The target is an OmpR/PhoB-type domain-containing protein from Alphaproteobacteria, and the sequence used may cover only one domain of it.

Target sequence: MNDKKNILLCLGNEVLESEIQTLINQTENFNAQILHDEDKFQEVFKDEKYDCLIGDSSVIDLIALIDTKYFVKYDFKIPVYLISGNEISISDKVFSNFIFYRIKIPIVFKEFIISINNNFQILLNKKNKKVFIGNLIFFPHLKIIIYKDNLDKVIKLTDKESAIIEYLSMEENFLVPKNVLLKEVWGYNKSIDTHTLETHIYKIRKKIEIDYKKPVYLTNEEGGYKLNFSLV

Starting binder, an 87-residue minibinder: MLSSIFKNKSKSATFFYKGDGEDEKGKKFKLKVLTSSKNKNKLTLLLLDLDDGDYIFVYLEPYDDVDEDTVAEALKKYFGIELEDLQ

The predicted pose of the binder on its target:
Amino acid sequence: MNDKKNILLCLGNEVLESEIQTLINQTENFNAQILHDEDKFQEVFKDEKYDCLIGDSSVIDLIALIDTKYFVKYDFKIPVYLISGNEISISDKVFSNFIFYRIKIPIVFKEFIISINNNFQILLNKKNKKVFIGNLIFFPHLKIIIYKDNLDKVIKLTDKESAIIEYLSMEENFLVPKNVLLKEVWGYNKSIDTHTLETHIYKIRKKIEIDYKKPVYLTNEEGGYKLNFSLV
Amino acid sequence: MLSSIFKNKSKSATFFYKGDGEDEKGKKFKLKVLTSSKNKNKLTLLLLDLDDGDYIFVYLEPYDDVDEDTVAEALKKYFGIELEDLQ
């Protein structure tokens, strides 16, 4: 059983889209499906895993609608090949789950397929990080936490909340003093004090602890904070 | 046979130019110009089908209308082909 990689096509040029699909489906390594339905696009990753997308500028708005929880099954950012004659501005929100490659005309199909293969090899060498914290799984690149025993419950983190947890999760930083955490997450901003950090810790606990008044994952220790990786 | 590969009967691709030729290296090619009946300005595709199964795609960015002069200019720009070199 040879598992071909799945490509999702979404191009405004229907003639180009059809011709590209036909050629891709003749390859040994790839299958291509066309999808334009906005409602179906939002849910397309629910039960299926697509390995990359080929589209134009219109695909950017569509992929921004996809629920973050569908990306927990991906070990790397999803490639998006943009076929456009114009330079496209891509927001930071869309970048978090995707990596974009711009494809200029004329398109030499054989070279295009080789490029897709080469880029997959590069991405396999840059796997996305997962952090296991007891019954929690933290995905720094997605800024989310899920429970091992309830994959449907997704906890979204702010940039600062994610940065705090990521810093605490490093091998050498199991106990971090408050002043160090302030420096590493907020830099040398003299207007930021321990009350700011304490507010963020409170918000994290309300999100991840069963009882935020009795924390087990994120605890106070001798003038600092600690993540407890092995508790439960 | 190649025409059947590049057509989808559920799609409204209704206008094309067809030409045969041979490049400077002796490689045979077929040229196909396709457009959509719905939106000629966005859906024009130049397809160069090379003898060894290699395919080159160019789509034209819309101006207002695609005509013979527009296609001739694109052929020269992207493939170095003149219309009179076809057949």

The site on the target comprised Glu14, Val15, Leu16, Glu19, Ile20, Leu23 and Lys110 in helices, Ile107, Val108 and Phe109 in a strand, and Asn13, Ile105 and Pro106 in loops. Nothing was measured at the bench: all structures and effects on binding came from a model. Each round altered the incumbent, the best design up to that point, and was judged against it.

## Round 1: Asp54 and Phe57

Changing Asp54 to Glu and Phe57 to Ile, both in the binder's fourth strand, gave a predicted loss. The model could not place either this variant or the starting design reliably on the target, so no contacts explained the result. The longer acid and the smaller, branched hydrophobe could not be judged separately.

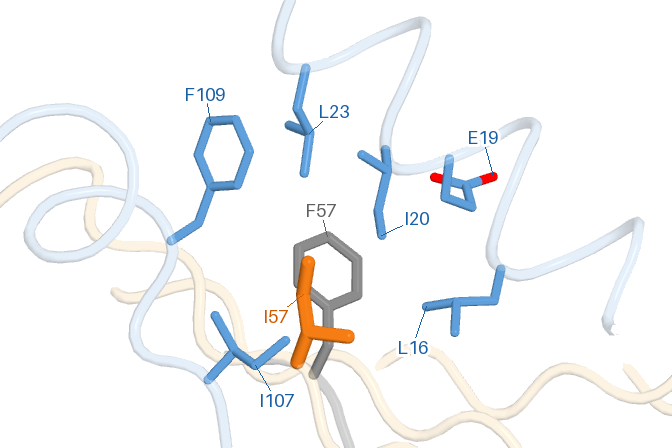
Binder Phe57 to Ile, with the old side chain gray, the new one orange, and target residues including Leu16, Leu23 and Ile107 blue. In every panel, a dashed line is a polar contact in that particular model; only those that persist from model to model count as bonds in the text.

## Round 2: Ile5 and Phe57

Ile5 to Val in the binder's first helix, together with Phe57 to Ala, was probably a predicted loss. Both changes trimmed hydrophobic side chains, the second by an entire ring, but there was no dependable binding geometry in which to interpret them.

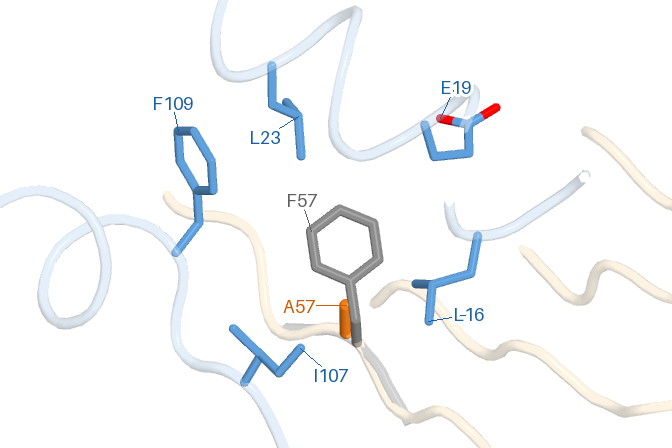
Binder Phe57 to Ala, beside target Leu16, Glu19, Leu23, Ile107 and Phe109.

## Round 3: Tyr78

Tyr78 to Glu, in the binder's second helix, brought a predicted loss. An aromatic ring gave way to a negative charge. With the docking still uncertain, the cost could not be traced to a contact.

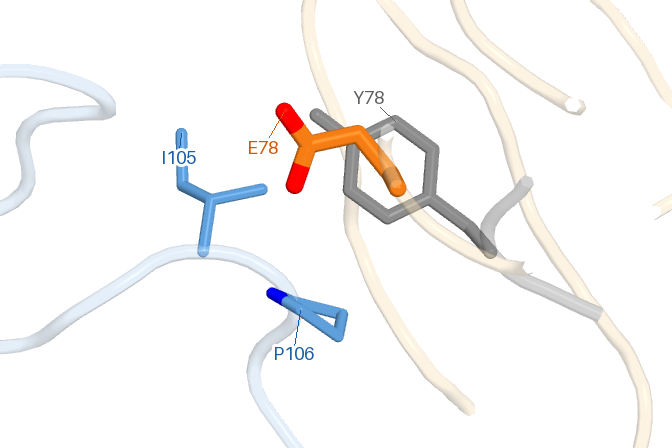
Binder Tyr78 to Glu, with target Ile105 and Pro106.

## Round 4: Lys42 and Tyr59

Two changes in binder loops, Lys42 to Phe and Tyr59 to Leu, produced a predicted loss. One replaced a charge with a ring and the other replaced a ring with an aliphatic group. The complex remained poorly defined, and neither change could be singled out.

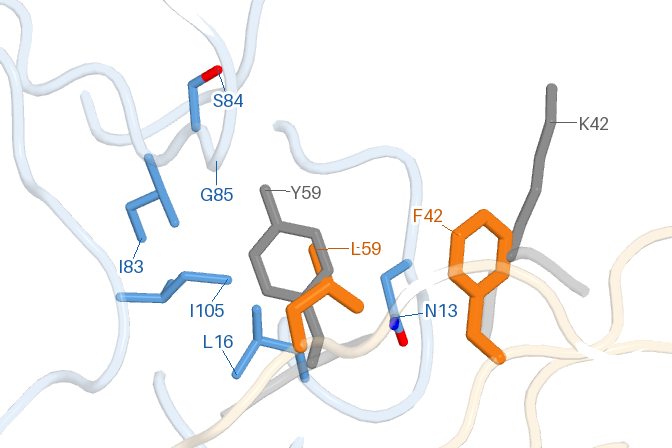
Binder Tyr59 to Leu and Lys42 to Phe, with target residues including Asn13, Leu16, Ile83 and Ile105.

## Round 5: Phe57

On its own, binder Phe57 to Val was a predicted loss. Valine generally suits strands, so its short reach was a more plausible cause than its backbone preference, although no reliable contacts were available to check this.

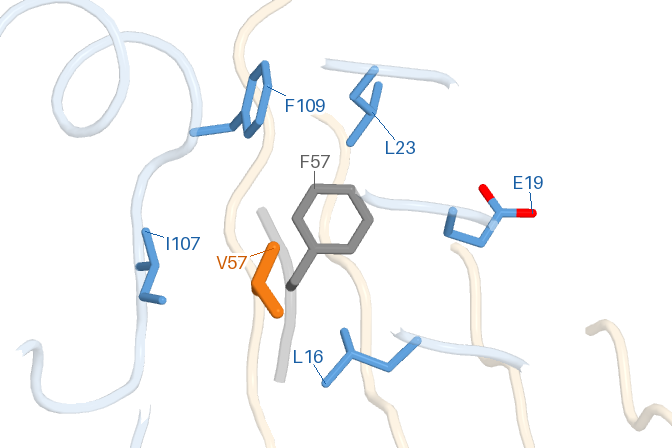
Binder Phe57 to Val, near target Leu16, Glu19, Leu23, Ile107 and Phe109.

## Round 6: Asn8 and Leu45

Asn8 to Ile in the binder's first helix and Leu45 to Ile in its third strand led to a predicted loss. Isoleucine has the volume of leucine but branches nearer the backbone. Whether that mattered was unclear, given the second change and the unsettled docking. The starting design remained the incumbent.

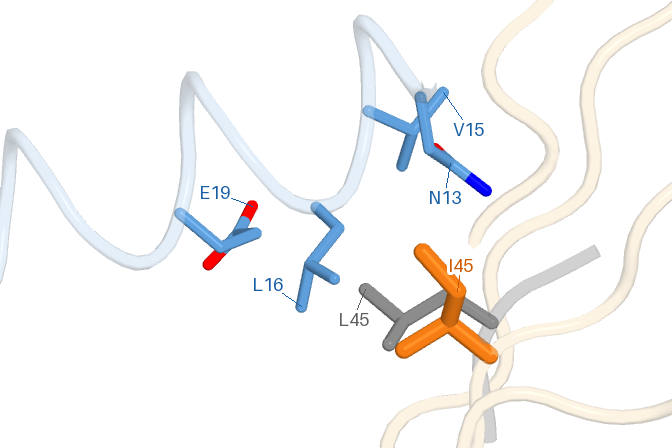
Binder Leu45 to Ile, with target Asn13, Val15, Leu16 and Glu19.

## Round 7: Leu60

Leu60 to Pro, in the loop after the binder's fourth strand, gave a predicted gain and was carried forward. The binder now took up a definite position on the target, yet Pro60 itself made no consistent contact. Proline restricts the backbone, so it may have helped indirectly by shaping the end of the strand.

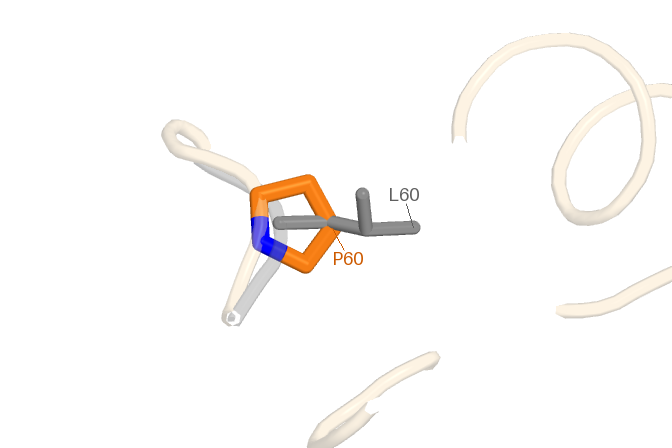
Binder Leu60 to Pro, with no target residue near enough to draw.

## Round 8: Leu45

Binder Leu45 to Pro caused a large predicted loss. In the incumbent, this leucine lay against target Val15, Leu16 and Glu19, whereas the variant could no longer be placed reliably. Proline probably removed that nonpolar cover and also disturbed the third strand, since it lacks the backbone NH used in sheet pairing.

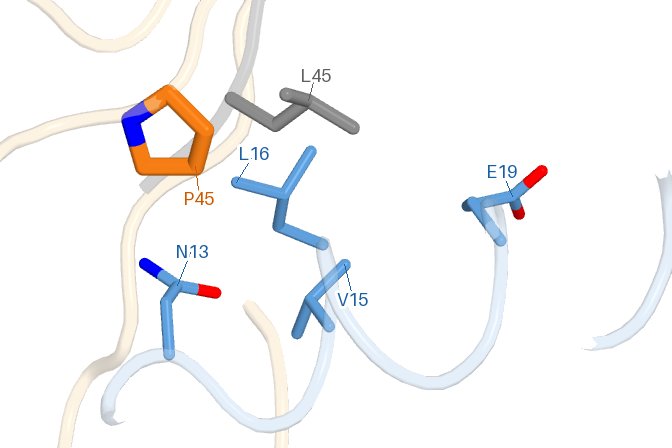
Binder Leu45 to Pro, beside target Asn13, Val15, Leu16 and Glu19.

## Round 9: Asp54

Changing binder Asp54 to Tyr resulted in a large predicted loss. The aspartate had rested against target Lys110 and hydrogen-bonded to its backbone. With tyrosine, the docking became uncertain again. A short acid can readily accept a bond from a backbone NH and suits a nearby lysine, a role that a bulky ring probably could not fill.

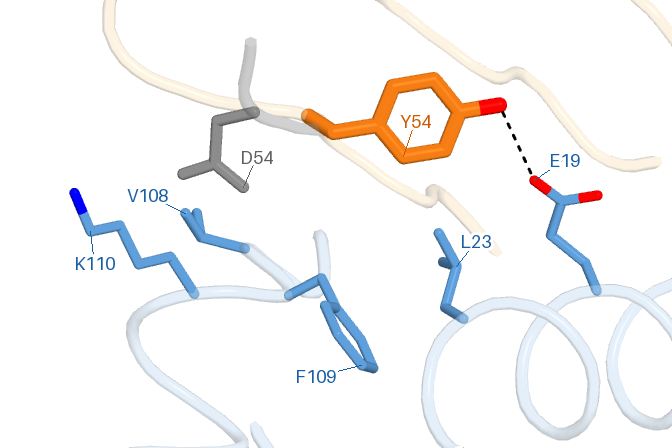
Binder Asp54 to Tyr, with target residues including Val108, Phe109 and Lys110.

## Round 10: Leu47

Leu47 to Arg, in the binder's third strand, earned a predicted gain and joined the incumbent. Leucine had only grazed target Glu19, while arginine formed a salt bridge with it. Pairing that charge apparently outweighed the loss of packing between binder Phe57 and target Ile107.

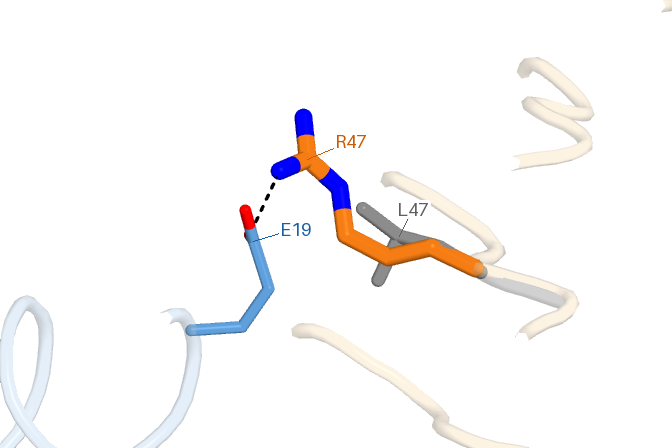
Binder Leu47 to Arg, with target Glu19.

## Round 11: Ser10 and Tyr55

Ser10 to Lys in a binder loop and Tyr55 to Ile in the fourth strand left predicted binding about level, and the incumbent stayed. Position 10 had no lasting target contact in either form. Like the tyrosine, Ile55 touched target Leu23 and shared a main-chain hydrogen bond with Phe109, suggesting that the ring was dispensable. Elsewhere, binder Asp52 lost its backbone hydrogen bond to target Lys110, and binder Val58 drew away from target Ile105.

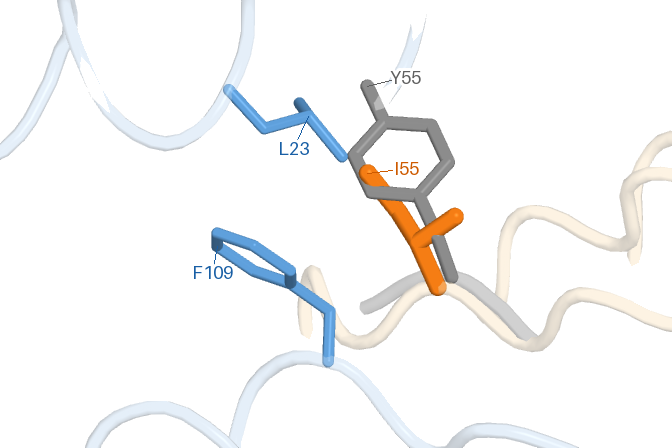
Binder Tyr55 to Ile, with target Leu23 and Phe109.

## Round 12: Asp54 and Phe57

Pairing Asp54 to Ser with Phe57 to Leu in the binder yielded a predicted loss. Ser54 still touched target Lys110 but made no hydrogen bond to its backbone, and the bond from binder Asp52 to that lysine also disappeared. Leu57 kept the contact with target Leu16 and the main-chain bond to Ile107, while giving up Glu19 and Leu23. New packing between binder Tyr55 and target Phe109 did not compensate. Either change could have been responsible.

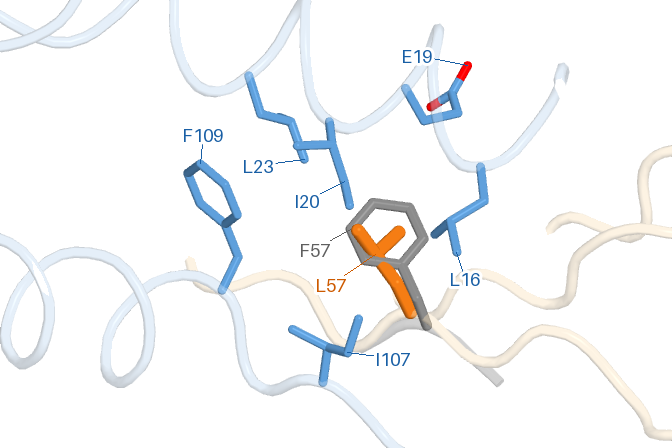
Binder Phe57 to Leu, among target residues including Leu16, Glu19, Leu23 and Ile107.

## Round 13: Tyr78

Binder Tyr78 to Lys came out as a predicted loss. The tyrosine had lightly brushed target Pro106, whereas lysine found no regular partner, and binder Val58 lost touch with target Ile105. Since glutamate had also fared worse here, the position seemed to prefer a ring to either charge, perhaps to support the binder's own fold.

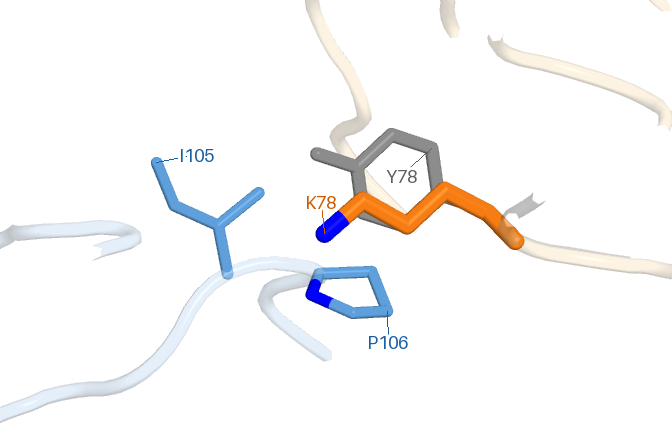
Binder Tyr78 to Lys, near target Ile105 and Pro106.

## Round 14: Tyr55 and Phe57

Together, binder Tyr55 to Ile and Phe57 to Leu delivered a predicted gain, and both were kept. The main-chain bonds to target Phe109 and Ile107 survived. Ile55 still met target Leu23, while Leu57 retained target Leu16 but not the ring's contacts with Glu19 and Leu23.

No new contact explained the gain. Each change had appeared before with a different partner, so the two aliphatic side chains may have fitted best as a pair. The result also pointed to Ser54 as the likelier liability in round 12, without proving it.

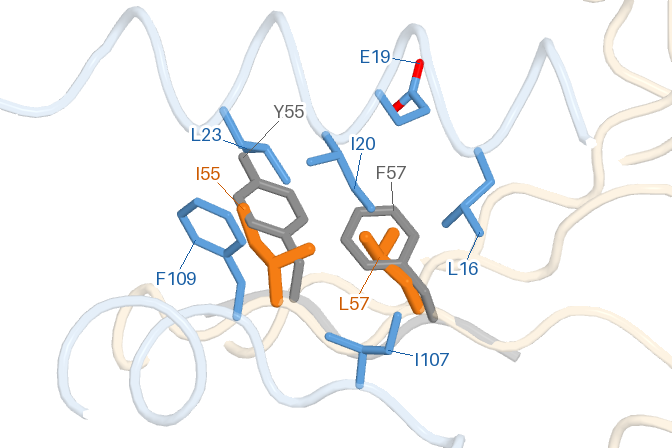
Binder Phe57 to Leu and Tyr55 to Ile, with target residues including Leu16, Leu23, Ile107 and Phe109.

## Round 15: Ser36

Ser36 to Tyr, in a binder loop, incurred a large predicted loss. Serine had hydrogen-bonded to target Glu14, whereas tyrosine leaned on target Val15, which lost its contacts with binder Ala13 and Thr44. Binder Tyr59 also parted from target Ile83, while binder Leu43 and Phe79 picked up target Glu14 and Pro106, respectively. Such scattered effects suggested that the ring had shifted the whole interface.

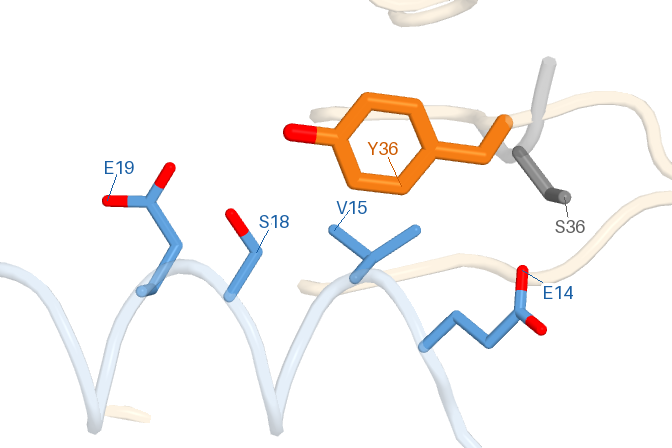
Binder Ser36 to Tyr, with target Glu14, Val15, Ser18 and Glu19.

## Round 16: Ser3 and Glu61

With Ser3 to Lys in its first helix and Glu61 to Asp in a loop, the binder showed a predicted loss. Neither position engaged the target consistently before or after, so the contacts offered no explanation.

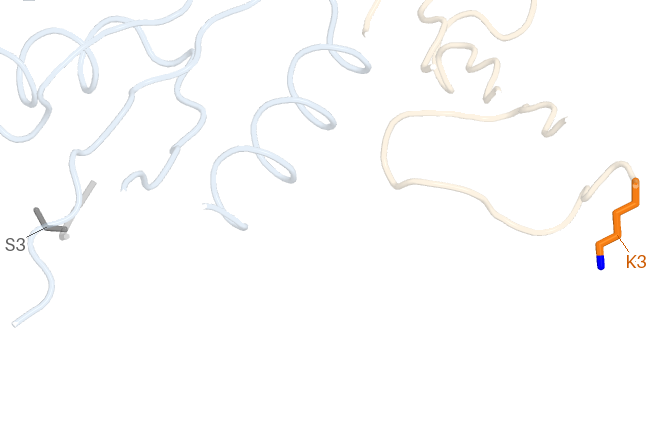
Binder Ser3 to Lys, with the old binder overlaid on the new pose and no target residue close enough to show.

## Round 17: Tyr59 and Pro62

Tyr59 to Pro and Pro62 to Asn, both following the binder's fourth strand, made a predicted gain and passed into the incumbent. Pro59 preserved the tyrosine's contacts with target Leu16 and Ile105 but let go of Ile83. Position 62 had no persistent contact either way. A compact ring next to binder Pro60 may have stiffened the loop while still covering nonpolar surface, though neither change was tested alone.

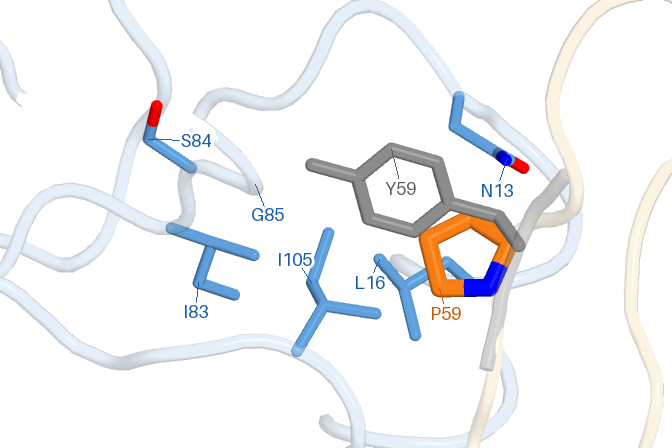
Binder Tyr59 to Pro, with target residues including Leu16, Ile83 and Ile105.

## Round 18: Lys32 and Leu45

Lys32 to Thr in the binder's second strand, combined with Leu45 to Ala, ended in a large predicted loss. Position 32 had no regular target partner in either design, but Ala45 gave up the leucine's hold on target Val15, Leu16 and Glu19. Binder Ser36 also lost its hydrogen bond to target Glu14, while binder Tyr78 gained contact with target Ile105. The missing leucine was the likelier cause, though it was not isolated.

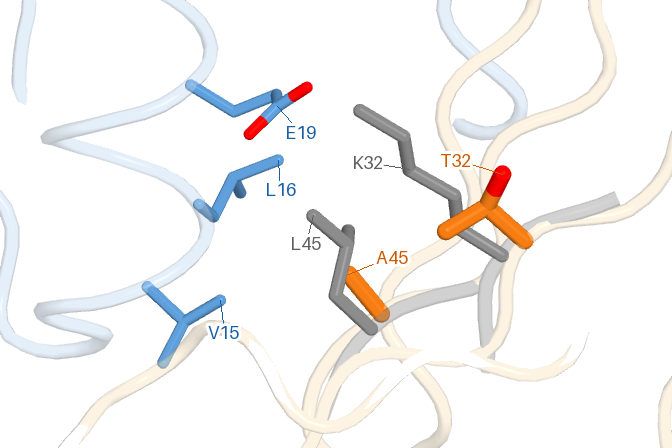
Binder Leu45 to Ala and Lys32 to Thr, with target Val15, Leu16 and Glu19.

## The resulting design

The best design overall came from round 17 and represented a large predicted gain over the start, with a confidently modelled interface. It carried Leu47 to Arg, Tyr55 to Ile, Phe57 to Leu, Tyr59 to Pro, Leu60 to Pro and Pro62 to Asn.

Final sequence: MLSSIFKNKSKSATFFYKGDGEDEKGKKFKLKVLTSSKNKNKLTLLRLDLDDGDIILVPPENYDDVDEDTVAEALKKYFGIELEDLQ

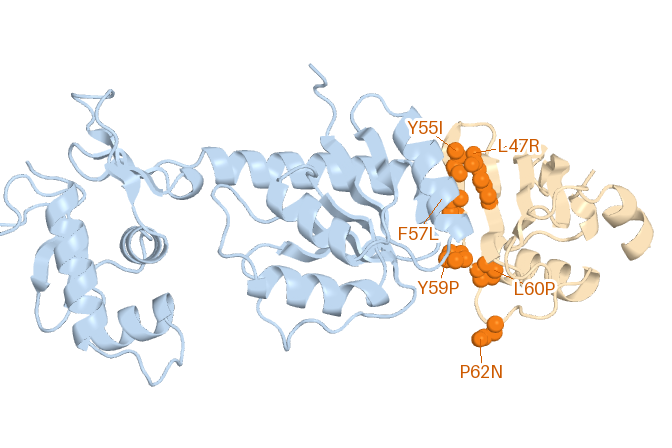
The whole final complex, with the target pale blue, the binder pale orange, and side chains that differ from the start as orange spheres.

The predictions favored a binder that paired one strand with the target's strand and laid its sheet over the neighboring helix. Binder Ile55 and Leu57 made the main-chain bonds to target Phe109 and Ile107, and their medium-sized aliphatic side chains covered target Leu23, Leu16 and Ile107. Binder Leu45 supplied hydrophobic bulk against target Val15, Leu16 and Glu19, supported by binder Leu34. Binder Val58 and Pro59 extended the nonpolar surface to target Pro106 and Ile105, with proline favored at position 60 even without a contact.

Around that core, the predictions favored specific polar partners: arginine at binder position 47 for target Glu19, a small hydrogen-bond donor at 36 for target Glu14, and aspartate at 54 beside target Lys110, although its hydrogen bond was absent from the final model. The backbones of binder Thr44 and Asp52 bonded to target Asn13 and Lys110.

Among single changes to the binder, the predictions disfavored tyrosine at 36 or 54, proline at 45, valine at 57, and either glutamate or lysine at 78. Every variant that replaced Leu45 or Asp54 was a predicted loss, some in company with other changes, which made both residues worth preserving.